# One Antibody Fv Against a Ferredoxin Subunit, Mutation by Mutation

Our target is the ferredoxin subunit of 3-phenylpropionate/trans-cinnamate dioxygenase from an unclassified *Sphingobium*.

Target sequence: MSYYGSLGSDSDAGGETVRIRVCDAEEVEVGRYRCFSEGKLSFLLCNVKGVVHAIINECTHMKVPLDGGRQFGKDFICPVHGARFDIASGKALAGAAVARLKTFPATIEGGVVVVELPTAAIGRTD

Starting antibody Fv, VH and VL, each numbered sequentially along its chain: VH: QVQLVQSGAEVKKPGASVKVSCKASGYTSRFAVIHWVRQAPGQGLEWMGEIIPGYDIINYNEKFNTRVTMTRDTSTSTVYMELSSLRSEDTAVYYCVLSYLNEDGYNVYYWGQGTTVTVSS VL: DIQLTQSPSFLSASVGDRVTITCSASTSILTIEWYQQKPGKAPKLLIYTTSNLDSGVPSRFSGSGSGTEFTLTISSLQPEDFATYYCHQRNSYPFTFGQGTKLEIK

Predicted structure:
Amino acid sequence: MSYYGSLGSDSDAGGETVRIRVCDAEEVEVGRYRCFSEGKLSFLLCNVKGVVHAIINECTHMKVPLDGGRQFGKDFICPVHGARFDIASGKALAGAAVARLKTFPATIEGGVVVVELPTAAIGRTD
Amino acid sequence: QVQLVQSGAEVKKPGASVKVSCKASGYTSRFAVIHWVRQAPGQGLEWMGEIIPGYDIINYNEKFNTRVTMTRDTSTSTVYMELSSLRSEDTAVYYCVLSYLNEDGYNVYYWGQGTTVTVSS
Amino acid sequence: DIQLTQSPSFLSASVGDRVTITCSASTSILTIEWYQQKPGKAPKLLIYTTSNLDSGVPSRFSGSGSGTEFTLTISSLQPEDFATYYCHQRNSYPFTFGQGTKLEIK
Repeated sequence: MSYYGSLGSDSDAGGETVRIRVCDAEEVEVGRYRCFSEGKLSFLLCNVKGVVHAIINECTHMKVPLDGGRQFGKDFICPVHGARFDIASGKALAGAAVARLKTFPATIEGGVVVVELPTAAIGRTD
Repeated sequence: QVQLVQSGAEVKKPGASVKVSCKASGYTSRFAVIHWVRQAPGQGLEWMGEIIPGYDIINYNEKFNTRVTMTRDTSTSTVYMELSSLRSEDTAVYYCVLSYLNEDGYNVYYWGQGTTVTVSS
Repeated sequence: DIQLTQSPSFLSASVGDRVTITCSASTSILTIEWYQQKPGKAPKLLIYTTSNLDSGVPSRFSGSGSGTEFTLTISSLQPEDFATYYCHQRNSYPFTFGQGTKLEIK
């Protein structure tokens, strides 16, 4: 495994991640979101003014999915109790949410959204 | 459009149970929540719990968890709250409250008309 | 449980007065809701998420605050504002209400 290219992208011992090519950037329209899964992990891609952000698909209040909620500018609103989060940072802004949402690094590379996901969270150990 | 209709007033003796119904119609959200809130005469408001039919989730206020049971009948769009082992302190108006996230991204709230439950010897 | 304590519990004021009601939370919370209740009626939502007016609520109502201290203000009191006002938190289970503030018009 692990020549420089692989070693440069492999995590060190305390937090291995993998880069996943998720979708074409145009599939997530400005001001909209879409739900994706990778292994055990469900997450949302949210387009805020042309920048795509990745957030966990789980409300911190009740551990229910965020999918079915609303993106409103830079904010995401949980469909159940209206917990409100800042998409870029995951910060809880209003409602029943006091804990920050987990976010994942996302970039657009050659017109494709690439996210960096923890191998443990998606169920990978290799 | 949205309507919440509760069952009629009840008079009960201590130790009995009461089951209050709430028929909720005129909405389409599968994420809607039905809450139960009570208000004793001359007192403030007390949240008893909630049922989230789309997830089959029920969250009780721990104060009532052993005495309150919430159920639903999907075919009639009706939610029930049953309070057992009634005491005089349970004399109150019981409200059902519907909440859901509307198309504009705001939670909306609709209150039923209230059901008076009187517990007396 | 998060306790909400309103101040004052009772308030008498004249039409045209500026009225302020406070809600103190026993621990830091993000936001608060405000309800108005008239005798014999179900509560009516006035303010959601601390500062946003519900649909149809007159602009003389406003809300503010953060952390443990929140306020409801009526900038120019009207006769129809005679009611009891409650703050409410949905930050943590169980959801709770303040004890209420009864507002009378002089």

Everything here, structures and outcomes alike, was computed; no one measured binding.

## E103P in VH

Our first template was the starting Fv itself. The first design carried a single mutation, E103P, in CDR-H3. In the template, E103 made a hydrogen bond to target R70 through its backbone, so its acidic side chain was not what held that contact.

The E103P variant was predicted to bring no gain and no loss, and the template stayed as it was. The modelled proline no longer made the hydrogen bond and had only slight contact with target R70 and F72. The likely inference is that this one backbone bond contributed little that the rest of the interface could not cover.

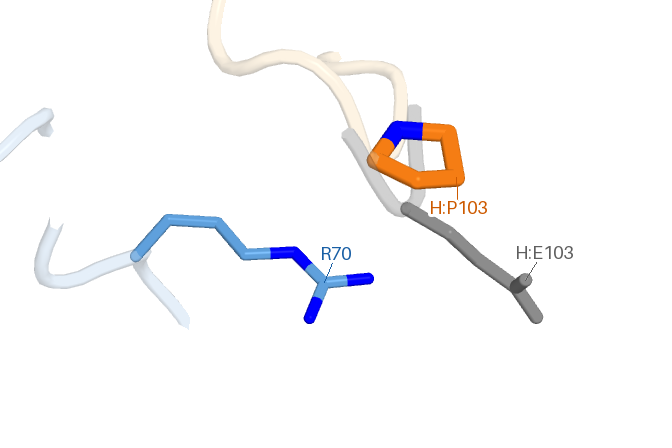
Close-up of E103P in VH, with the old side chain in gray, the new one in orange and target residue R70 in blue. Throughout, dashed lines are the polar contacts of just the one model drawn; the text follows the consensus of the predictions, so the two can differ.

## N107L in VH

Next came N107L, also in CDR-H3. In the template, the side chain of N107 hydrogen-bonded to the backbone of target G82. Leucine is of similar size but has no polar group to offer, so the mutation exchanged a polar contact for a greasy one.

The binding call for N107L against the target was no change, again as a prediction, and the template was kept. In the model, L107 rested against target H81 instead. Perhaps the new nonpolar contact roughly paid for the lost hydrogen bond.

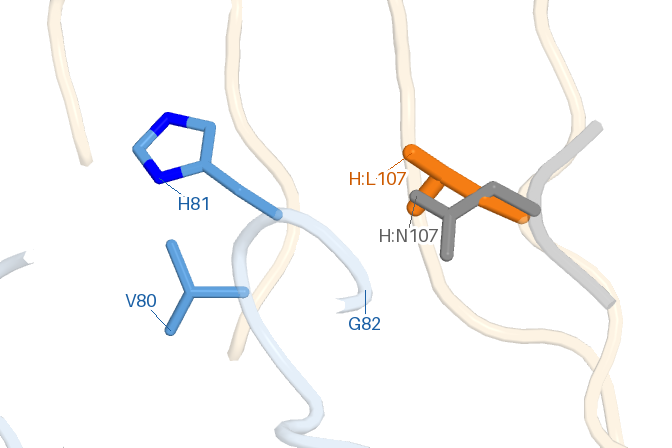
Close-up of N107L in VH, with target residues V80, H81 and G82.

## R90L in VL

We then moved to the light chain and CDR-L3. The mutation was R90L. The template's R90 used its long, positively charged side chain to hydrogen-bond to the backbone of target H81. Leucine removed both the charge and that bond.

Variant R90L was annotated as affinity-preserving by the prediction, so the template did not change. The modelled L90 formed a hydrogen bond between its own backbone and the backbone of target A96. That new bond may have offset the lost one, and the arginine's charge did not appear to be essential.

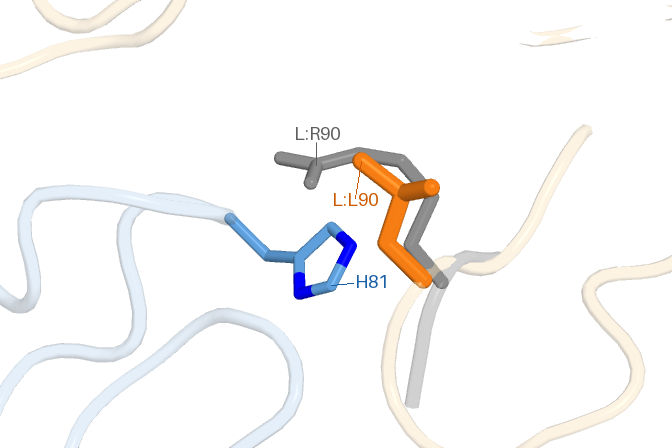
Close-up of R90L in VL, with target residue H81.

## T31D/R90L/N91A/F95D in VL

The next design changed four light-chain residues at once. T31, in CDR-L1, touched target A94 and hydrogen-bonded through its side chain to the backbone of G95. The other three were in CDR-L3: R90 with its bond to the H81 backbone, N91 with only light contact around H61, G95, A96 and V98, and F95, whose ring lay against H61 and H81.

The predicted consequence of T31D/R90L/N91A/F95D was strengthened binding, and this design became the new template. D31 kept the side-chain bond to the backbone of target G95. L90 hydrogen-bonded to H61 through its backbone and lay against H81 and A96. A91 still made only light contact, and D95 had no lasting contact at all.

The heavy chain shifted too. V33 gained contact with target H81, the N107 side chain now bonded to the backbone of H81 rather than G82, and L101 let go of G69 and R70.

Together the mutations made VL more negative, which may have suited a surface containing the histidines H61 and H81. R90L alone had been neutral, but the other three had not been tested singly, so the credit belongs to the set.

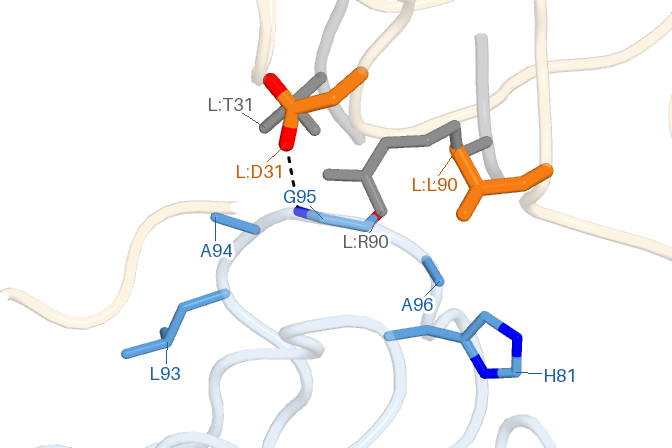
Close-up of T31D and R90L in VL, with target residues H81, L93, A94, G95 and A96.

## E50H in VH

Working from that template, we turned to CDR-H2 and the mutation E50H. The acidic side chain of E50 hydrogen-bonded to target H81. Histidine is also polar, but it lacks glutamate's negative charge.

The E50H variant of this binder was predicted to be a far weaker binder than the running best, and it was dropped. H50 lay against target M62 and made no hydrogen bond to H81. Its neighbours suffered as well: I52 and Y55 both lost contact with V80, and I57 lost M62. The simplest inference is that target H81 favored an acidic partner, and a second histidine was a poor replacement.

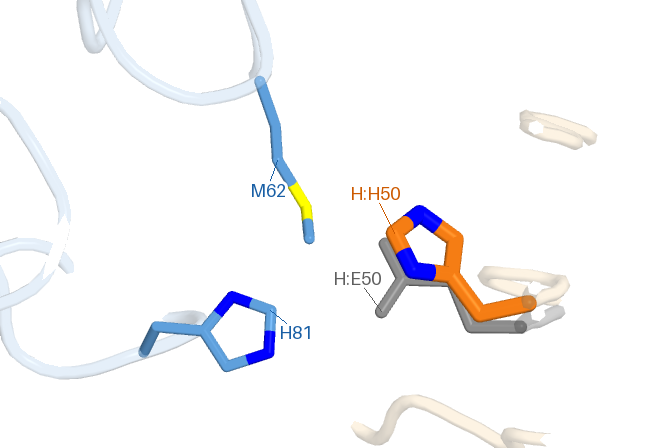
Close-up of E50H in VH, with target residues M62 and H81.

## Y55F in VH

Staying in CDR-H2, the next mutation was Y55F, which removes one hydroxyl group and leaves the aromatic ring. In the template, Y55 lay against target V64, P65 and V80.

The Y55F variant was a drop: it was predicted to bind the target worse, and the template stood. F55 kept its contact with P65 but lost V64 and V80, and I52 also lost V80. The hydroxyl had no listed hydrogen bond to the target, so its value was probably indirect, perhaps in helping to settle the ring in place.

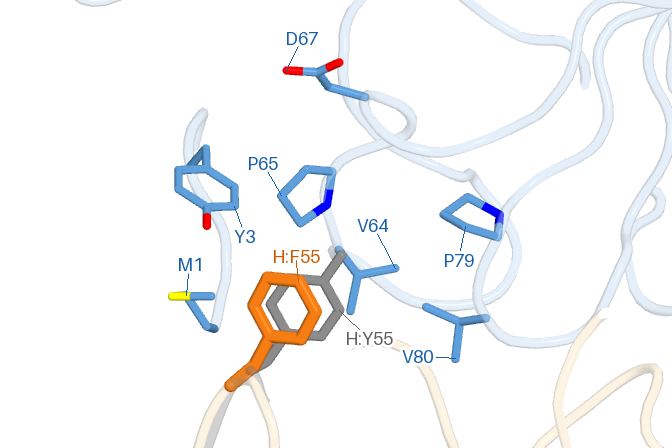
Close-up of Y55F in VH, with target residues M1, Y3, V64, P65, D67, P79 and V80.

## N107L in VH, on the four-mutation template

N107L now came back in a different setting. On the starting Fv, N107 had bonded to the backbone of G82. In the current template its side chain bonded to the backbone of H81.

The binding call for N107L against the target was, this time, a predicted gain, and the design became the new template. L107 lay against H81, just as it had in the earlier model. The same substitution had been neutral before, so its value seems to have depended on its surroundings. A nonpolar side chain over H81 may have fitted better once the light chain had changed.

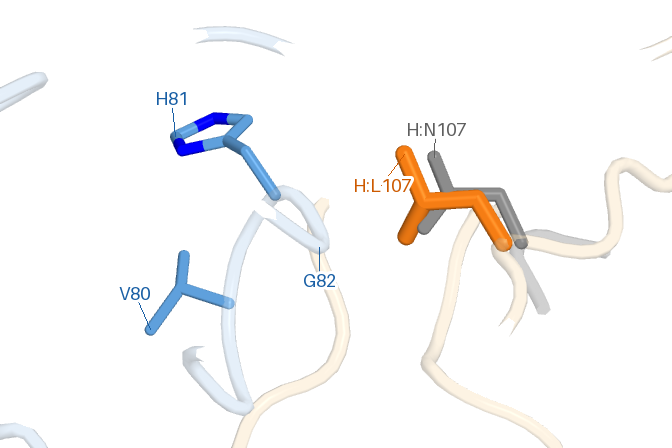
Close-up of N107L in VH on the later template, with target residues V80, H81 and G82.

## R30K/A32G/D104G in VH with A91N in VL

This design combined four mutations, all at positions with little contact. In CDR-H1, R30 only grazed target G68 and A32 touched nothing. In CDR-H3, D104 grazed F72. In CDR-L3, A91 was lightly in contact with H61 and A96, and A91N restored the asparagine of the starting Fv.

The variant was annotated as affinity-preserving, once more by prediction, and the template was retained. K30 and G32 had no lasting contact, and G104 still grazed F72. N91 did gain contacts: a side-chain hydrogen bond to the backbone of target G95, and packing against V98. The added bond brought no visible benefit, though small effects within the group could have cancelled.

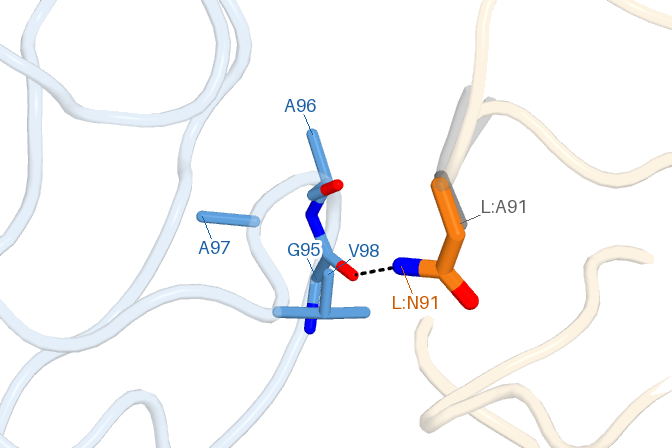
Close-up of A91N in VL, with target residues G95, A96, A97 and V98.

## Y55D in VH

Back at position 55, the mutation was Y55D. The template's tyrosine lay against target V64 and P65, both nonpolar. Aspartate is small and negatively charged, and has no ring.

The predicted consequence of Y55D was greatly weakened binding, and the design was set aside. The modelling did not settle on a trustworthy placement for this variant, so we cannot say what D55 touched. The likely reason is that a charged side chain was a poor substitute for an aromatic one beside a valine and a proline.

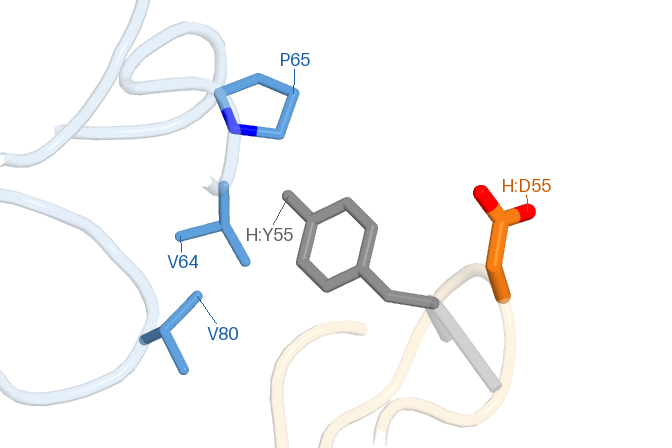
Close-up of Y55D in VH, with the variant laid onto the earlier design's pose and target residues V64, P65 and V80 drawn.

## A91I in VL

Next, A91I in CDR-L3. The template's alanine sat lightly near target H61 and A96. Isoleucine is nonpolar too, but much bulkier.

The A91I variant of this binder was predicted to be weaker than the running best, so the template held. I91 did make firmer contact with A96. Elsewhere, however, L30 lost target L93 and Y93 lost M62. The extra bulk probably disturbed neighbours that mattered more than the contact it gained.

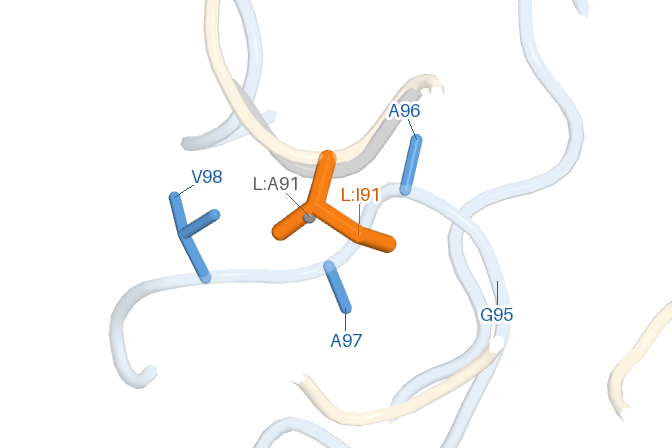
Close-up of A91I in VL, with target residues G95, A96, A97 and V98.

## A91N in VL

The same alanine was then changed to asparagine on its own. This was the substitution we had already seen within a group of four, and it swapped a small nonpolar side chain for a polar one.

The A91N variant brought no gain and no loss in the prediction, and the template was unchanged. The N91 side chain hydrogen-bonded to the backbone of target A97 and lay against V98. The bonding partner differed from the G95 seen in the grouped design, so this contact may not be a firm one, which would fit its lack of effect.

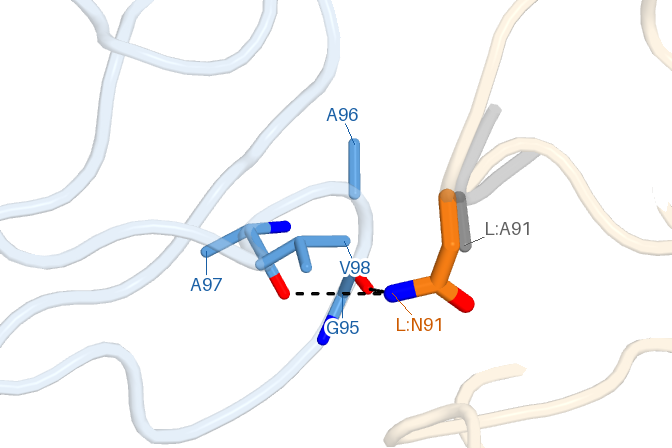
Close-up of A91N in VL as a single mutation, with target residues G95, A96, A97 and V98.

## Y106H in VH

Y106H was a CDR-H3 mutation next door to L107. Y106 had no lasting contact with the target. Histidine is smaller than tyrosine and still aromatic.

The binding call for Y106H against the target was a predicted gain, and it became the new template. Yet H106 made no lasting contact either. The contacts do not explain this result, and we should leave it at that.

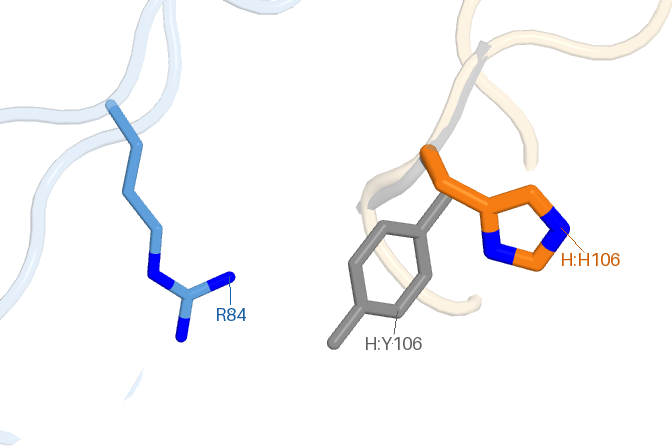
Close-up of Y106H in VH, with target residue R84.

## F31I/G105F in VH with A91I/Y93Q in VL

Another group of four followed. F31, in CDR-H1, lay against target G68, P79 and V80. G105, in CDR-H3, grazed F72 and I77. In CDR-L3, A91 was lightly placed near H61, A96 and V98, while Y93 lay against H61 and M62 and hydrogen-bonded to H81.

The variant was annotated as affinity-lowering, by prediction, and the template stayed. I31 kept all three of its contacts, and F105 gained packing on R70, F72 and I77. I91 made a backbone hydrogen bond to H61 and lay against G95 and A96. Q93 kept only M62, losing H61 and the bond to H81. In VH, L107 gained G82, but V33 lost H81, and I52 and I57 both lost M62.

A91I had already been unfavorable alone, so it may account for part of the loss. The shares of the other three cannot be separated.

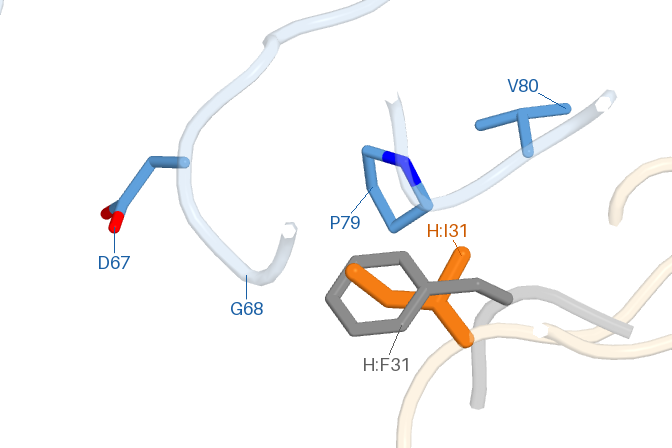
Close-up of F31I in VH, with target residues D67, G68, P79 and V80.

## F31Y/G105A in VH with L30F/L90W in VL

The next design also carried four mutations, two of them to larger aromatic residues in VL. F31 and G105 had the contacts just described. L30, in CDR-L1, lay against target A92, L93 and A97. L90 hydrogen-bonded to H61 through its backbone and rested on A96.

The predicted consequence of F31Y/G105A/L30F/L90W was weakened binding, and the template was kept. Most local contacts survived or grew. Y31 matched F31, A105 grazed R70 and I77, and F30 added A94. W90 kept the backbone bond, added a side-chain bond to the backbone of H81 and touched G95. The one listed loss was V33's contact with V80. Added bulk may have strained the fit, but the contacts do not show which mutation was responsible.

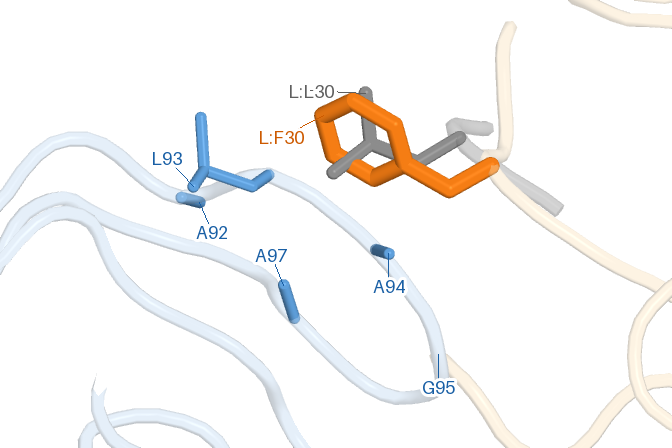
Close-up of L30F in VL, with target residues A92, L93, A94, G95 and A97.

## The final design

The best design was therefore the one completed by Y106H. It carried N107L and Y106H in VH, and T31D, R90L, N91A and F95D in VL. It was predicted to bind far better than the starting Fv, with a confidently modelled interface.

Final Fv, VH and VL: VH: QVQLVQSGAEVKKPGASVKVSCKASGYTSRFAVIHWVRQAPGQGLEWMGEIIPGYDIINYNEKFNTRVTMTRDTSTSTVYMELSSLRSEDTAVYYCVLSYLNEDGHLVYYWGQGTTVTVSS VL: DIQLTQSPSFLSASVGDRVTITCSASTSILDIEWYQQKPGKAPKLLIYTTSNLDSGVPSRFSGSGSGTEFTLTISSLQPEDFATYYCHQLASYPDTFGQGTKLEIK

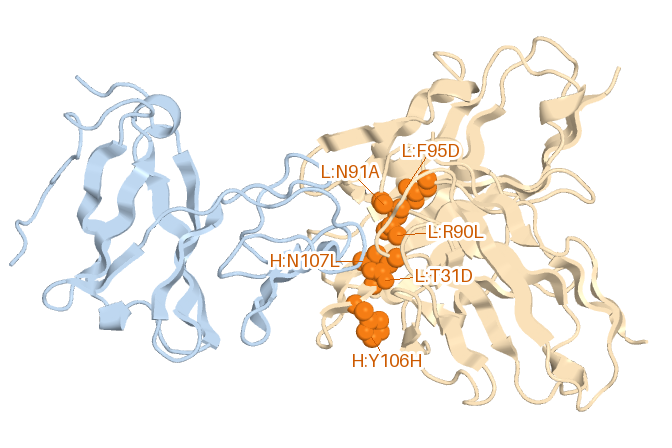
The whole final complex, with the target in pale blue, the binder in pale orange and the side chains that differ from the start as orange spheres.

## What this target wants from a binder

The predictions favor an acidic residue at VH 50, facing target H81, and an intact tyrosine at VH 55, beside V64 and P65. These were the clearest lessons: E50H and Y55D were heavily penalized, and even Y55F cost something.

At VH 107, a nonpolar leucine over H81 was favored, but only once the light chain had changed. Histidine at VH 106 was also favored, for reasons the contacts do not reveal. VH 103 tolerated proline.

In VL, position 91 should stay modest in size. Alanine and asparagine ranked alike, while isoleucine was worse. That also suggests N91A was not essential to the gain from its group. Leucine at VL 90 was acceptable, and aspartates at 31 and 95 belonged to a successful set, though neither was isolated.

F31, V33, I52, I57 and L101 in VH, with L30 and Y93 in VL, supply much of the remaining, largely nonpolar contact. Changes at F31, L30 and Y93 appeared only within weaker groups, so keeping them is the cautious choice rather than a proven need. V33, I52, I57 and L101 were never changed.

Above all, the predictions advise against judging a mutation by the contacts it adds. Several designs gained contacts locally and still ranked worse.